The target is a helix-turn-helix XRE-family like protein.

Target sequence (residues named without a prefix): MDQMDSIAVRIRIAMARENVSARELATRTNLSESTIYKASKEENDEKTSLKTIRLLADALNVSAKWLACLE

Starting antibody Fv (heavy chain H:, light chain L:, each numbered sequentially): VH: QVQLVESGGGVVQPGRSLRLSCAASGFTVISAYMHWVRQAPGKGLEWVAVMRRYRDSADYVDSVKGRFTISRDNSKNTLYLQMNRLRAEDTAVYYCAREVILELPGDDLGRVSSEYVWGQGTTVTVSS VL: DIQMTQSPSSLSASVGDRVTITCRASQGIENDLGWYQQKPGKAPKRLIYAADNLESGVPSRFSGSGSGTEFTLTISSVQPEDFVTYYCLQDLWSPLTFGGGTKVEIK

Backbone model:
Amino acid sequence: MDQMDSIAVRIRIAMARENVSARELATRTNLSESTIYKASKEENDEKTSLKTIRLLADALNVSAKWLACLE
Amino acid sequence: QVQLVESGGGVVQPGRSLRLSCAASGFTVISAYMHWVRQAPGKGLEWVAVMRRYRDSADYVDSVKGRFTISRDNSKNTLYLQMNRLRAEDTAVYYCAREVILELPGDDLGRVSSEYVWGQGTTVTVSS
Amino acid sequence: DIQMTQSPSSLSASVGDRVTITCRASQGIENDLGWYQQKPGKAPKRLIYAADNLESGVPSRFSGSGSGTEFTLTISSVQPEDFVTYYCLQDLWSPLTFGGGTKVEIK
Repeated sequence: MDQMDSIAVRIRIAMARENVSARELATRTNLSESTIYKASKEENDEKTSLKTIRLLADALNVSAKWLACLE
Repeated sequence: QVQLVESGGGVVQPGRSLRLSCAASGFTVISAYMHWVRQAPGKGLEWVAVMRRYRDSADYVDSVKGRFTISRDNSKNTLYLQMNRLRAEDTAVYYCAREVILELPGDDLGRVSSEYVWGQGTTVTVSS
Repeated sequence: DIQMTQSPSSLSASVGDRVTITCRASQGIENDLGWYQQKPGKAPKRLIYAADNLESGVPSRFSGSGSGTEFTLTISSVQPEDFVTYYCLQDLWSPLTFGGGTKVEIK
């Protein structure tokens, strides 16, 4: 997988575009900040569940398939 | 403590409209994913629509797109399903369901599970 | 859309029999599959969540297994109240999709 194009990278891009901190995203999703930080690290791409990715995509107003690197 | 009560069902002729209501207590409807699920007589369950918690964003099963509209009134804590141009195949019991996505305990990264609460259903019969 | 193929559509069993119901998803859904029981005239009741987790208050004779695309509900020893209809539900992707149902009938 290209290091510049990963689930974690797309999460960070979406957060920057929405100007949303990990704290704000945690509030929007009812996830812990720890979970947000872990999902934003490329080393955890294989561990982050698709349902978590869908939840993040909804809160960040992006396509879930795009965020999951399925498009 | 969490309850959903559907109402507004009835017998109507094809081409007419109905609005179903789902009154919620024990939580606020904006805080949850809210669903409509239906079941035709003697048939299986079919998901109909969802209203997402973050914003006014909805999805529908293809058979109802353009005819049904899901909405919520936060001041009345009520979810609605506006059903226009009703057809015989829309005959069903309609259930309202609340979905909350919760982080699972433990050290597993990003594991979540959905929790559901269902209403008792309201019956819609579309017949000439 | 994800198609859920549930089998069998009906089965006959005697009290005490082991019953197995399967669902296959047209695409991988990880473990986001629930098993529901529905008695006539009632809303569905979830028995199993996340493929293999037993809901609180559900008898231990019910168990779930599987991940990805193939899932199984097992009733180890069918009781008189279990002769009702069962559905699987995938809740990973929208639209949420149910299996076609399995009616468990008394032999």

All structures and binding effects here are computed predictions, not measurements.

## Trial 1: H:Tyr54

H:Tyr54 only grazes target Arg28. What follows from changing H:tyrosine 54 to glycine?

The modelled interaction gets much weaker, so the starting antibody remains the working design. No reliable pose emerges. So slight a contact hardly explains the loss; perhaps the ring supports CDR-H2, which glycine would loosen.

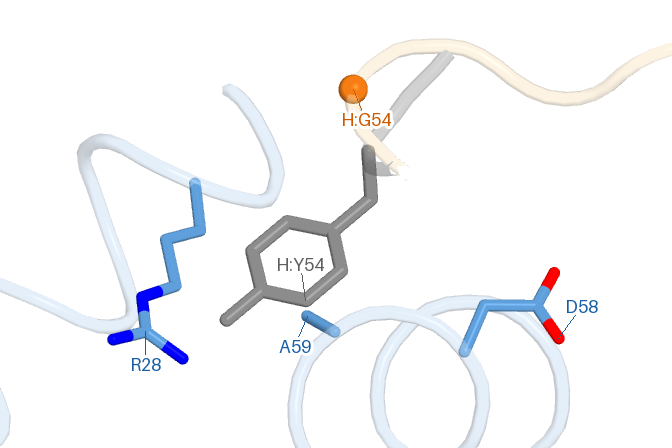
H:tyrosine 54 to glycine, overlaid on the earlier pose, with the old residue gray, the new orange, and target Arg28, Asp58 and Ala59 blue. These views use one predicted model apiece and draw its polar contacts as dashes; the text counts only contacts that most of the models share.

## Trial 2: H:Arg55

H:Arg55 hydrogen-bonds to target Asn61 and the Asp58 backbone. Does changing H:arginine 55 to alanine matter?

The replacement is predicted to be neutral and is not kept. Alanine makes no lasting contact, and H:Gly110 loses its bond to Ser49, suggesting that these contacts contribute little.

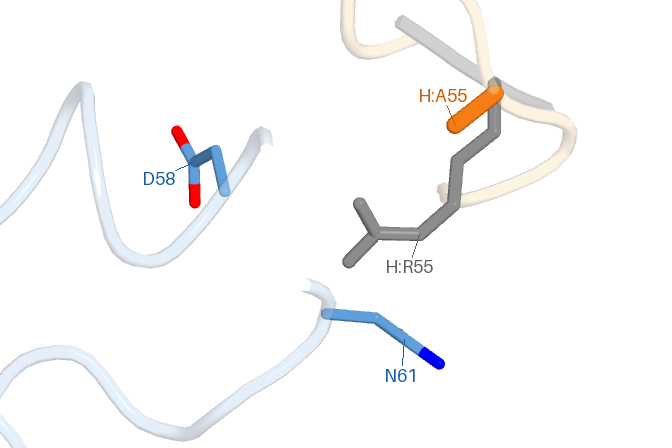
H:arginine 55 to alanine, with target Asp58 and Asn61.

## Trial 3: L:Leu92

In CDR-L3, L:Leu92 rests against target Leu50 and Lys51, its backbone bonding to Arg54. How does changing L:leucine 92 to arginine fare?

It is predicted to be strongly deleterious. Arginine retains only the Leu50 contact, while L:Glu30 loses its hold there. A positive charge probably sits poorly beside Lys51 and Arg54.

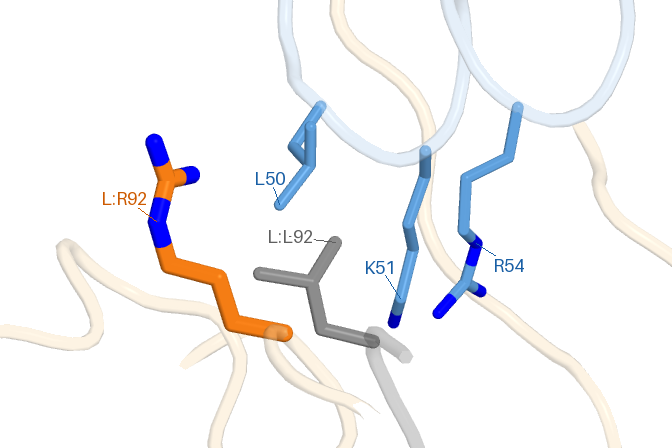
L:leucine 92 to arginine, with target Leu50, Lys51 and Arg54.

## Trial 4: H:Arg52 and H:Tyr54

H:Arg52 forms a salt bridge with target Asp58, and H:Tyr54 brushes Arg28. What happens on changing H:arginine 52 to lysine and H:tyrosine 54 to tryptophan?

The modelled interaction gets stronger, and both replacements enter the working design. Lysine keeps the bridge and also lies against Asp58, while the larger tryptophan ring covers Arg28 and Ala59. Closer packing probably helps, though neither replacement can be credited alone.

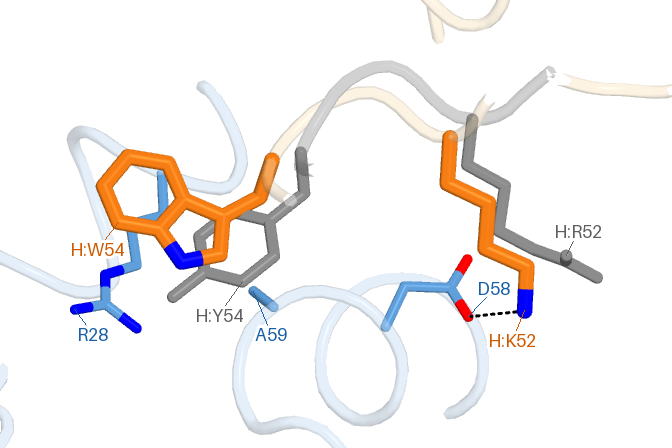
H:arginine 52 to lysine and H:tyrosine 54 to tryptophan, with target Arg28, Asp58 and Ala59.

## Trial 5: H:Tyr33, L:Asp32 and L:Asp91

H:Tyr33 contacts target Leu55 and hydrogen-bonds to Asp58; L:Asp32 touches Lys51, with which L:Asp91 forms a salt bridge. What comes of changing H:tyrosine 33 to valine, L:aspartate 32 to asparagine and L:aspartate 91 to phenylalanine?

The modelled interaction becomes far weaker, and the antibody cannot be placed reliably. Removing two negative charges around Lys51 is a plausible cause, as is losing the tyrosine's hydrogen bond.

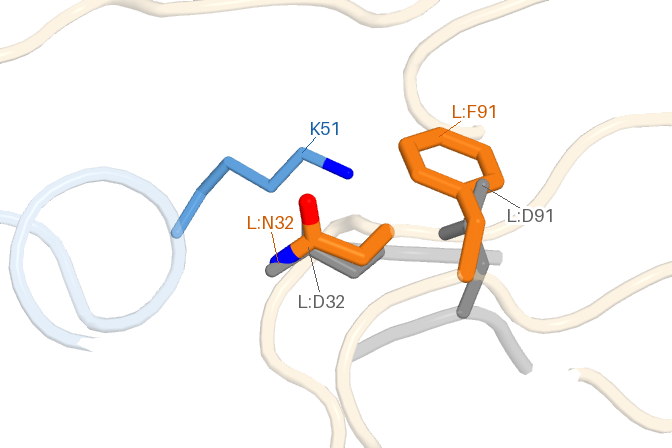
L:aspartate 91 to phenylalanine and L:aspartate 32 to asparagine, with target Lys51.

## Trial 6: H:Tyr33 and H:Lys52

Target Asp58 takes a hydrogen bond from H:Tyr33 and a salt bridge from H:Lys52. What about changing H:tyrosine 33 to tryptophan and H:lysine 52 to serine?

This pair is predicted to be deleterious. Tryptophan still lies against Leu55 and Asp58 but makes no hydrogen bond, and serine scarcely reaches Asp58. The carboxylate probably needs at least one of these polar partners.

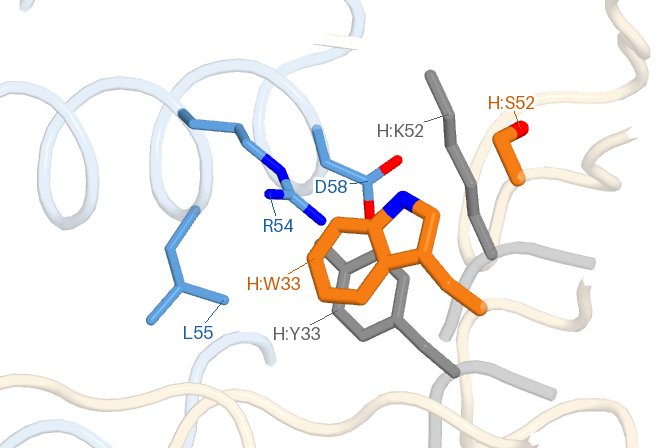
H:tyrosine 33 to tryptophan and H:lysine 52 to serine, with target Arg54, Leu55 and Asp58.

## Trial 7: H:Glu103

In CDR-H3, H:Glu103 touches target Leu31 and hydrogen-bonds to Thr35. What does changing H:glutamate 103 to leucine do?

It weakens the modelled interaction. Leucine only skims Leu31 and cannot bond to the Thr35 hydroxyl, and H:Gly110 loses its bond to Thr52. This site appears to prefer a hydrogen-bond acceptor.

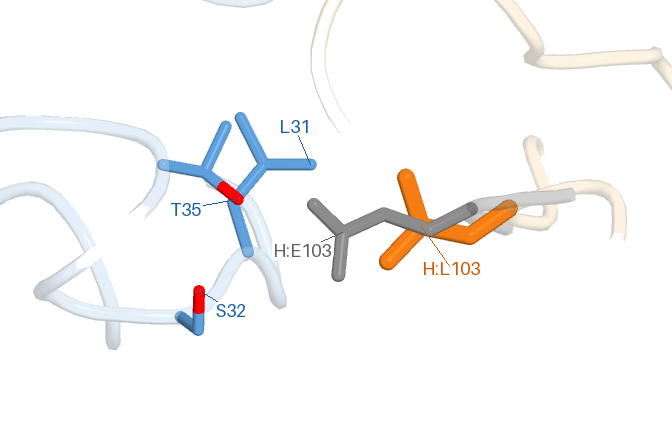
H:glutamate 103 to leucine, with target Leu31, Ser32 and Thr35.

## Trial 8: H:Lys52, H:Trp54 and L:Leu92

H:Lys52 pairs with target Asp58, H:Trp54 covers Arg28 and Ala59, and L:Leu92 meets Leu50 and Lys51. What results from changing H:lysine 52 to histidine, H:tryptophan 54 to glutamine and L:leucine 92 to aspartate?

Together they are predicted to be highly deleterious. Histidine touches Asp58 without a salt bridge, and H:Tyr33 lets go of that residue. Glutamine contacts Thr27 and Arg28; aspartate touches Leu50 and bonds to the Lys51 backbone. Depriving Asp58 of partners and placing charge against Leu50 may both be costly.

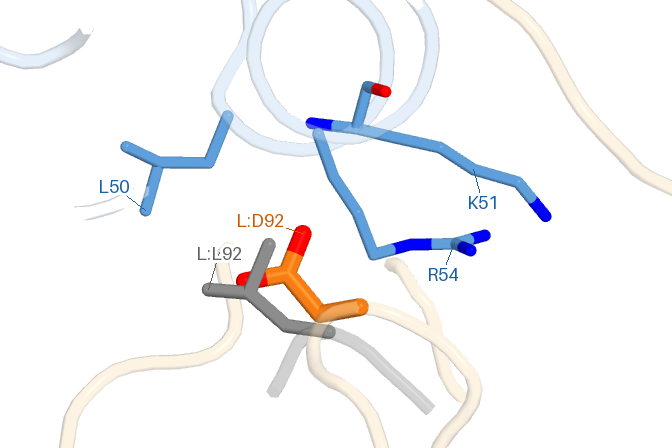
L:leucine 92 to aspartate, with target Leu50, Lys51 and Arg54.

## Trial 9: L:Glu30

In CDR-L1, L:Glu30 lies against target Leu50 and hydrogen-bonds to its backbone. What is the effect of changing L:glutamate 30 to arginine?

The modelled interaction gets weaker. Arginine still touches Leu50 but loses the bond, probably because its side chain cannot accept one from a backbone amide.

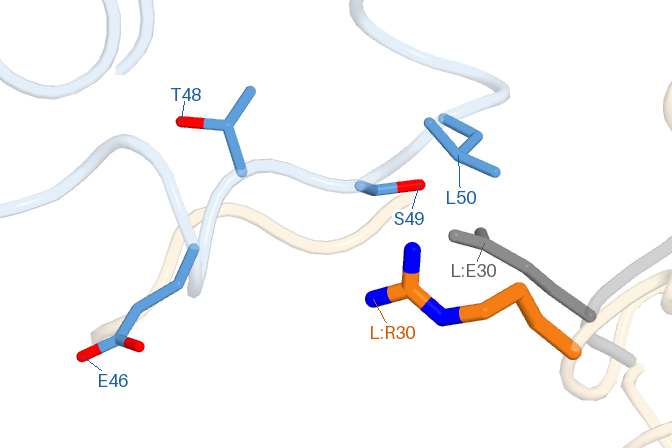
L:glutamate 30 to arginine, with target Glu46, Thr48, Ser49 and Leu50.

## Trial 10: H:Lys52, L:Glu30 and L:Leu92

H:Lys52 bridges to target Asp58, while L:Glu30 and L:Leu92 share Leu50. How does the design respond to changing H:lysine 52 to arginine, L:glutamate 30 to arginine and L:leucine 92 to tryptophan?

The combination is predicted to be deleterious. H:Arg52 keeps the bridge, L:Arg30 bonds to the Asp45 and Thr48 backbones, and L:Trp92 reaches Leu50, Ala68 and Leu70. These contacts may not repay the loss of glutamate's bond to Leu50 and leucine's fit against Lys51.

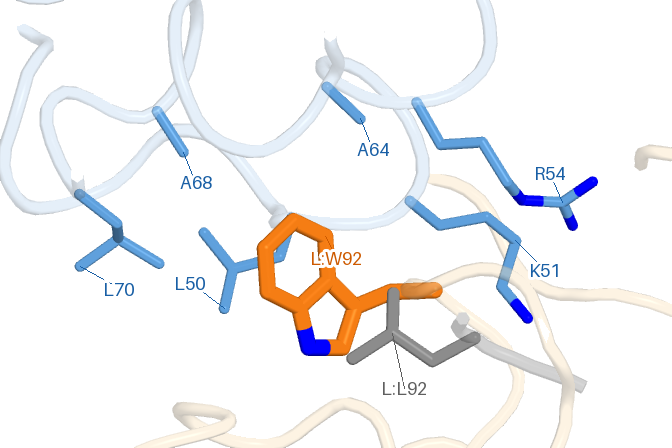
L:leucine 92 to tryptophan, with target Leu50, Lys51, Arg54, Ala64, Ala68 and Leu70.

## Trial 11: H:Arg53, H:Leu102 and H:Glu103

H:Arg53 bonds to the target backbone at Thr27 and Arg28, H:Leu102 grazes Asn30, and H:Glu103 contacts Leu31 and Thr35. What follows from changing H:arginine 53 to glutamine, H:leucine 102 to arginine and H:glutamate 103 to aspartate?

The set is predicted to be beneficial and joins the working design. Glutamine keeps the Arg28 bond, and arginine merely brushes Leu31. Aspartate retains Leu31 and Thr35 and adds bonds to the Ser32 side chain and backbone. The shorter acid may fit better, but its contribution is not isolated.

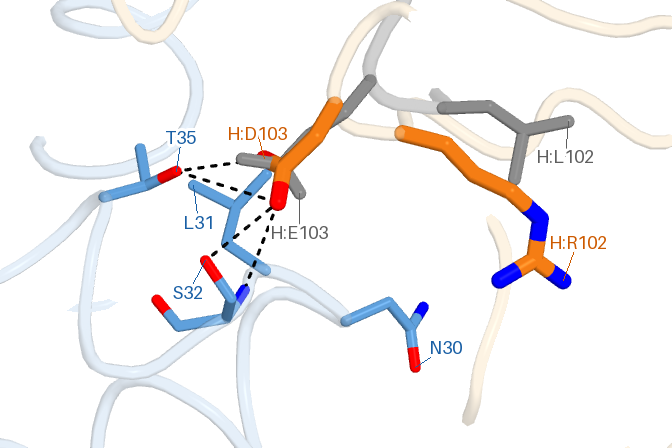
H:glutamate 103 to aspartate and H:leucine 102 to arginine, with target Asn30, Leu31, Ser32 and Thr35.

## Trial 12: H:Leu104

H:Leu104, in CDR-H3, has no persistent contact with the target. Does changing H:leucine 104 to aspartate matter?

The modelled interaction gets stronger, and the working design takes the replacement. Aspartate makes no stable contact either. Elsewhere, H:Gln53, H:Arg55 and H:Leu109 gain packing, while H:Ile101 and H:Asp108 lose contacts. These shifts do not clearly explain the gain.

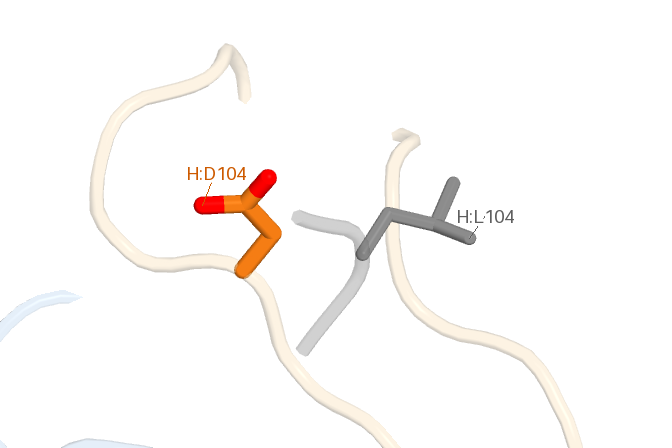
H:leucine 104 to aspartate, with the old binder overlaid on the new pose.

## Trial 13: H:Asp103, H:Pro105 and L:Leu92

H:Asp103 bonds to target Ser32 and Thr35, H:Pro105 touches Ser32, and L:Leu92 meets Leu50 and Lys51. What comes of changing H:aspartate 103 to glutamate, H:proline 105 to valine and L:leucine 92 to methionine?

The modelled interaction is essentially unchanged, and the working design stands. Glutamate keeps the bonds to Thr35 and the Ser32 backbone, valine loses touch with the target, and methionine reproduces leucine's contacts. Conserving the acid and the nonpolar chain probably preserves what matters.

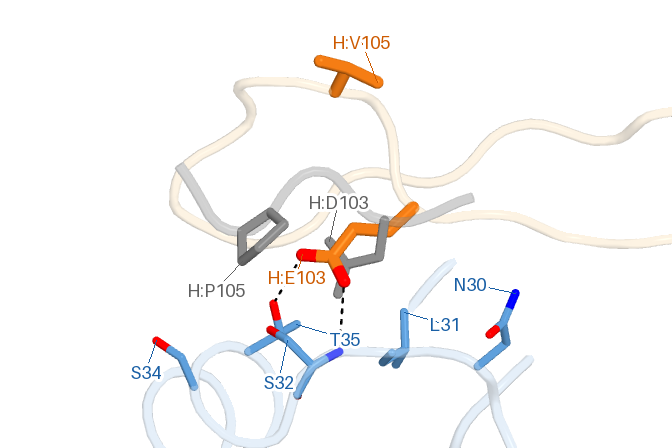
H:aspartate 103 to glutamate and H:proline 105 to valine, with target Asn30, Leu31, Ser32, Ser34 and Thr35.

## Trial 14: H:Lys52, L:Asp32 and L:Asp91

H:Lys52 pairs with target Asp58, while L:Asp32 touches Lys51 and L:Asp91 bridges to it. What happens on changing H:lysine 52 to arginine, L:aspartate 32 to alanine and L:aspartate 91 to asparagine?

A strongly deleterious effect is predicted. Arginine maintains the Asp58 bridge, but alanine loses contact and asparagine holds Lys51 only through its own backbone. As in trial 5, removing negative charge around Lys51 is a likely cause.

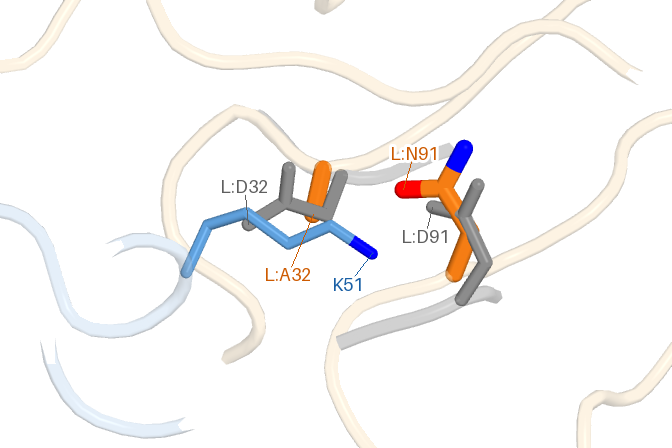
L:aspartate 91 to asparagine and L:aspartate 32 to alanine, with target Lys51.

## Trial 15: H:Ile101, L:Glu30 and L:Trp93

H:Ile101 rests on target Leu55, L:Glu30 bonds to Leu50, and L:Trp93 spans Leu50, Arg54 and Ala64. What about changing H:isoleucine 101 to phenylalanine, L:glutamate 30 to glycine and L:tryptophan 93 to phenylalanine?

The modelled interaction gets much weaker. H:Phe101 keeps Leu55 and adds contacts with Lys51 and Asn30, but glycine disengages and L:Phe93 hardly reaches Leu50. Uncovering the nonpolar patch around Leu50 may outweigh any gain.

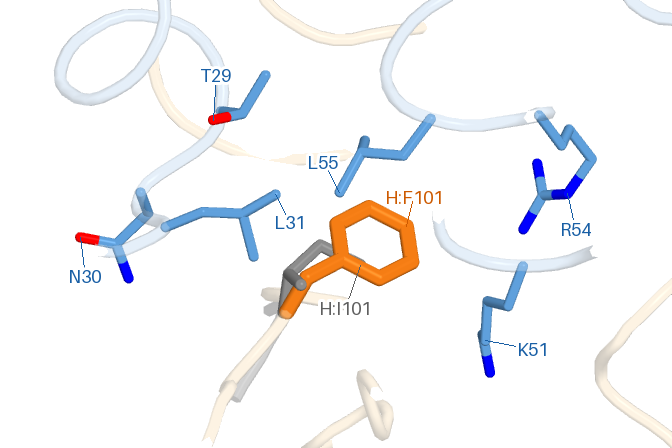
H:isoleucine 101 to phenylalanine, with target residues including Asn30, Lys51 and Leu55.

## Trial 16: H:Gln53, H:Trp54 and L:Asp91

H:Gln53 and H:Trp54 hold the target from Thr27 to Thr29, and L:Asp91 pairs with Lys51. What results from changing H:glutamine 53 to threonine, H:tryptophan 54 to aspartate and L:aspartate 91 to tyrosine?

These replacements are predicted to be severely deleterious. No dependable pose remains from which to read contacts. Losing the tryptophan ring, the Lys51 salt bridge or both could be responsible.

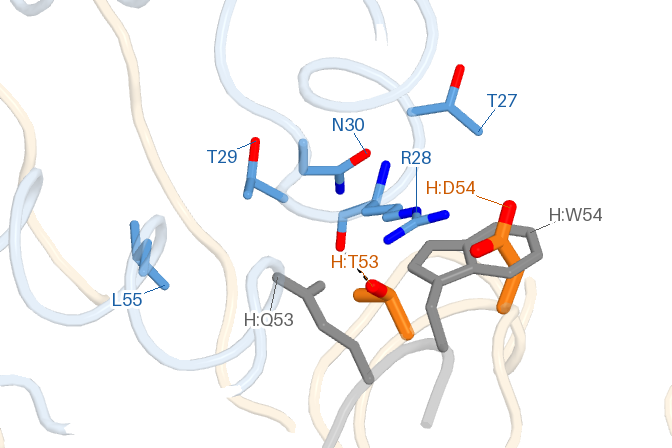
H:glutamine 53 to threonine and H:tryptophan 54 to aspartate, with target Thr27, Arg28, Thr29, Asn30 and Leu55.

## What the target favors

The best design is the working design from trial 12, whose modelled interaction is far stronger than at the start. It carries H:Lys52, H:Gln53, H:Trp54, H:Arg102, H:Asp103 and H:Asp104.

Final sequence: VH: QVQLVESGGGVVQPGRSLRLSCAASGFTVISAYMHWVRQAPGKGLEWVAVMKQWRDSADYVDSVKGRFTISRDNSKNTLYLQMNRLRAEDTAVYYCAREVIRDDPGDDLGRVSSEYVWGQGTTVTVSS VL: DIQMTQSPSSLSASVGDRVTITCRASQGIENDLGWYQQKPGKAPKRLIYAADNLESGVPSRFSGSGSGTEFTLTISSVQPEDFVTYYCLQDLWSPLTFGGGTKVEIK

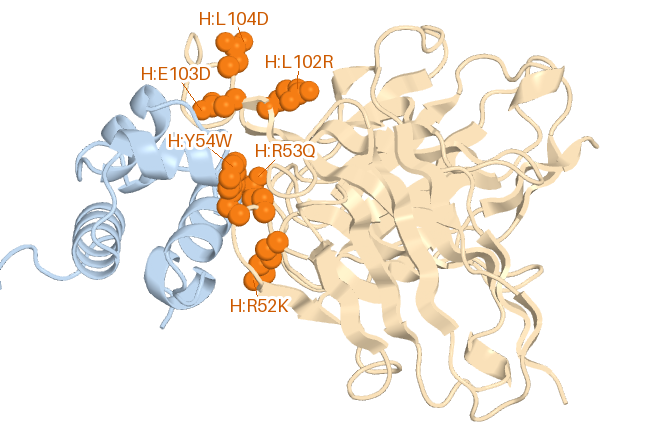
The final complex, with the target pale blue, the binder pale orange and the changed side chains as orange spheres.

The predictions favor complementary partners for two charged target residues: L:Asp91 and L:Asp32 around Lys51, and H:Tyr33 with a positive side chain at H:52 for Asp58. Around target Leu50, they favor leucine or methionine at L:92, glutamate at L:30 and probably tryptophan at L:93. An aromatic ring at H:54 suits Arg28, and an acid at H:103 suits Ser32 and Thr35. Aspartate is preferred to leucine at H:104 despite making no steady contact.

The predictions argue against neutralizing the acids near Lys51, stripping Asp58 of polar partners, or placing charge at L:92, arginine at L:30, glycine at H:54 or leucine at H:103. The lessons on Lys51 and Asp58 rest on combined replacements, so they apply more firmly to each group than to any single residue.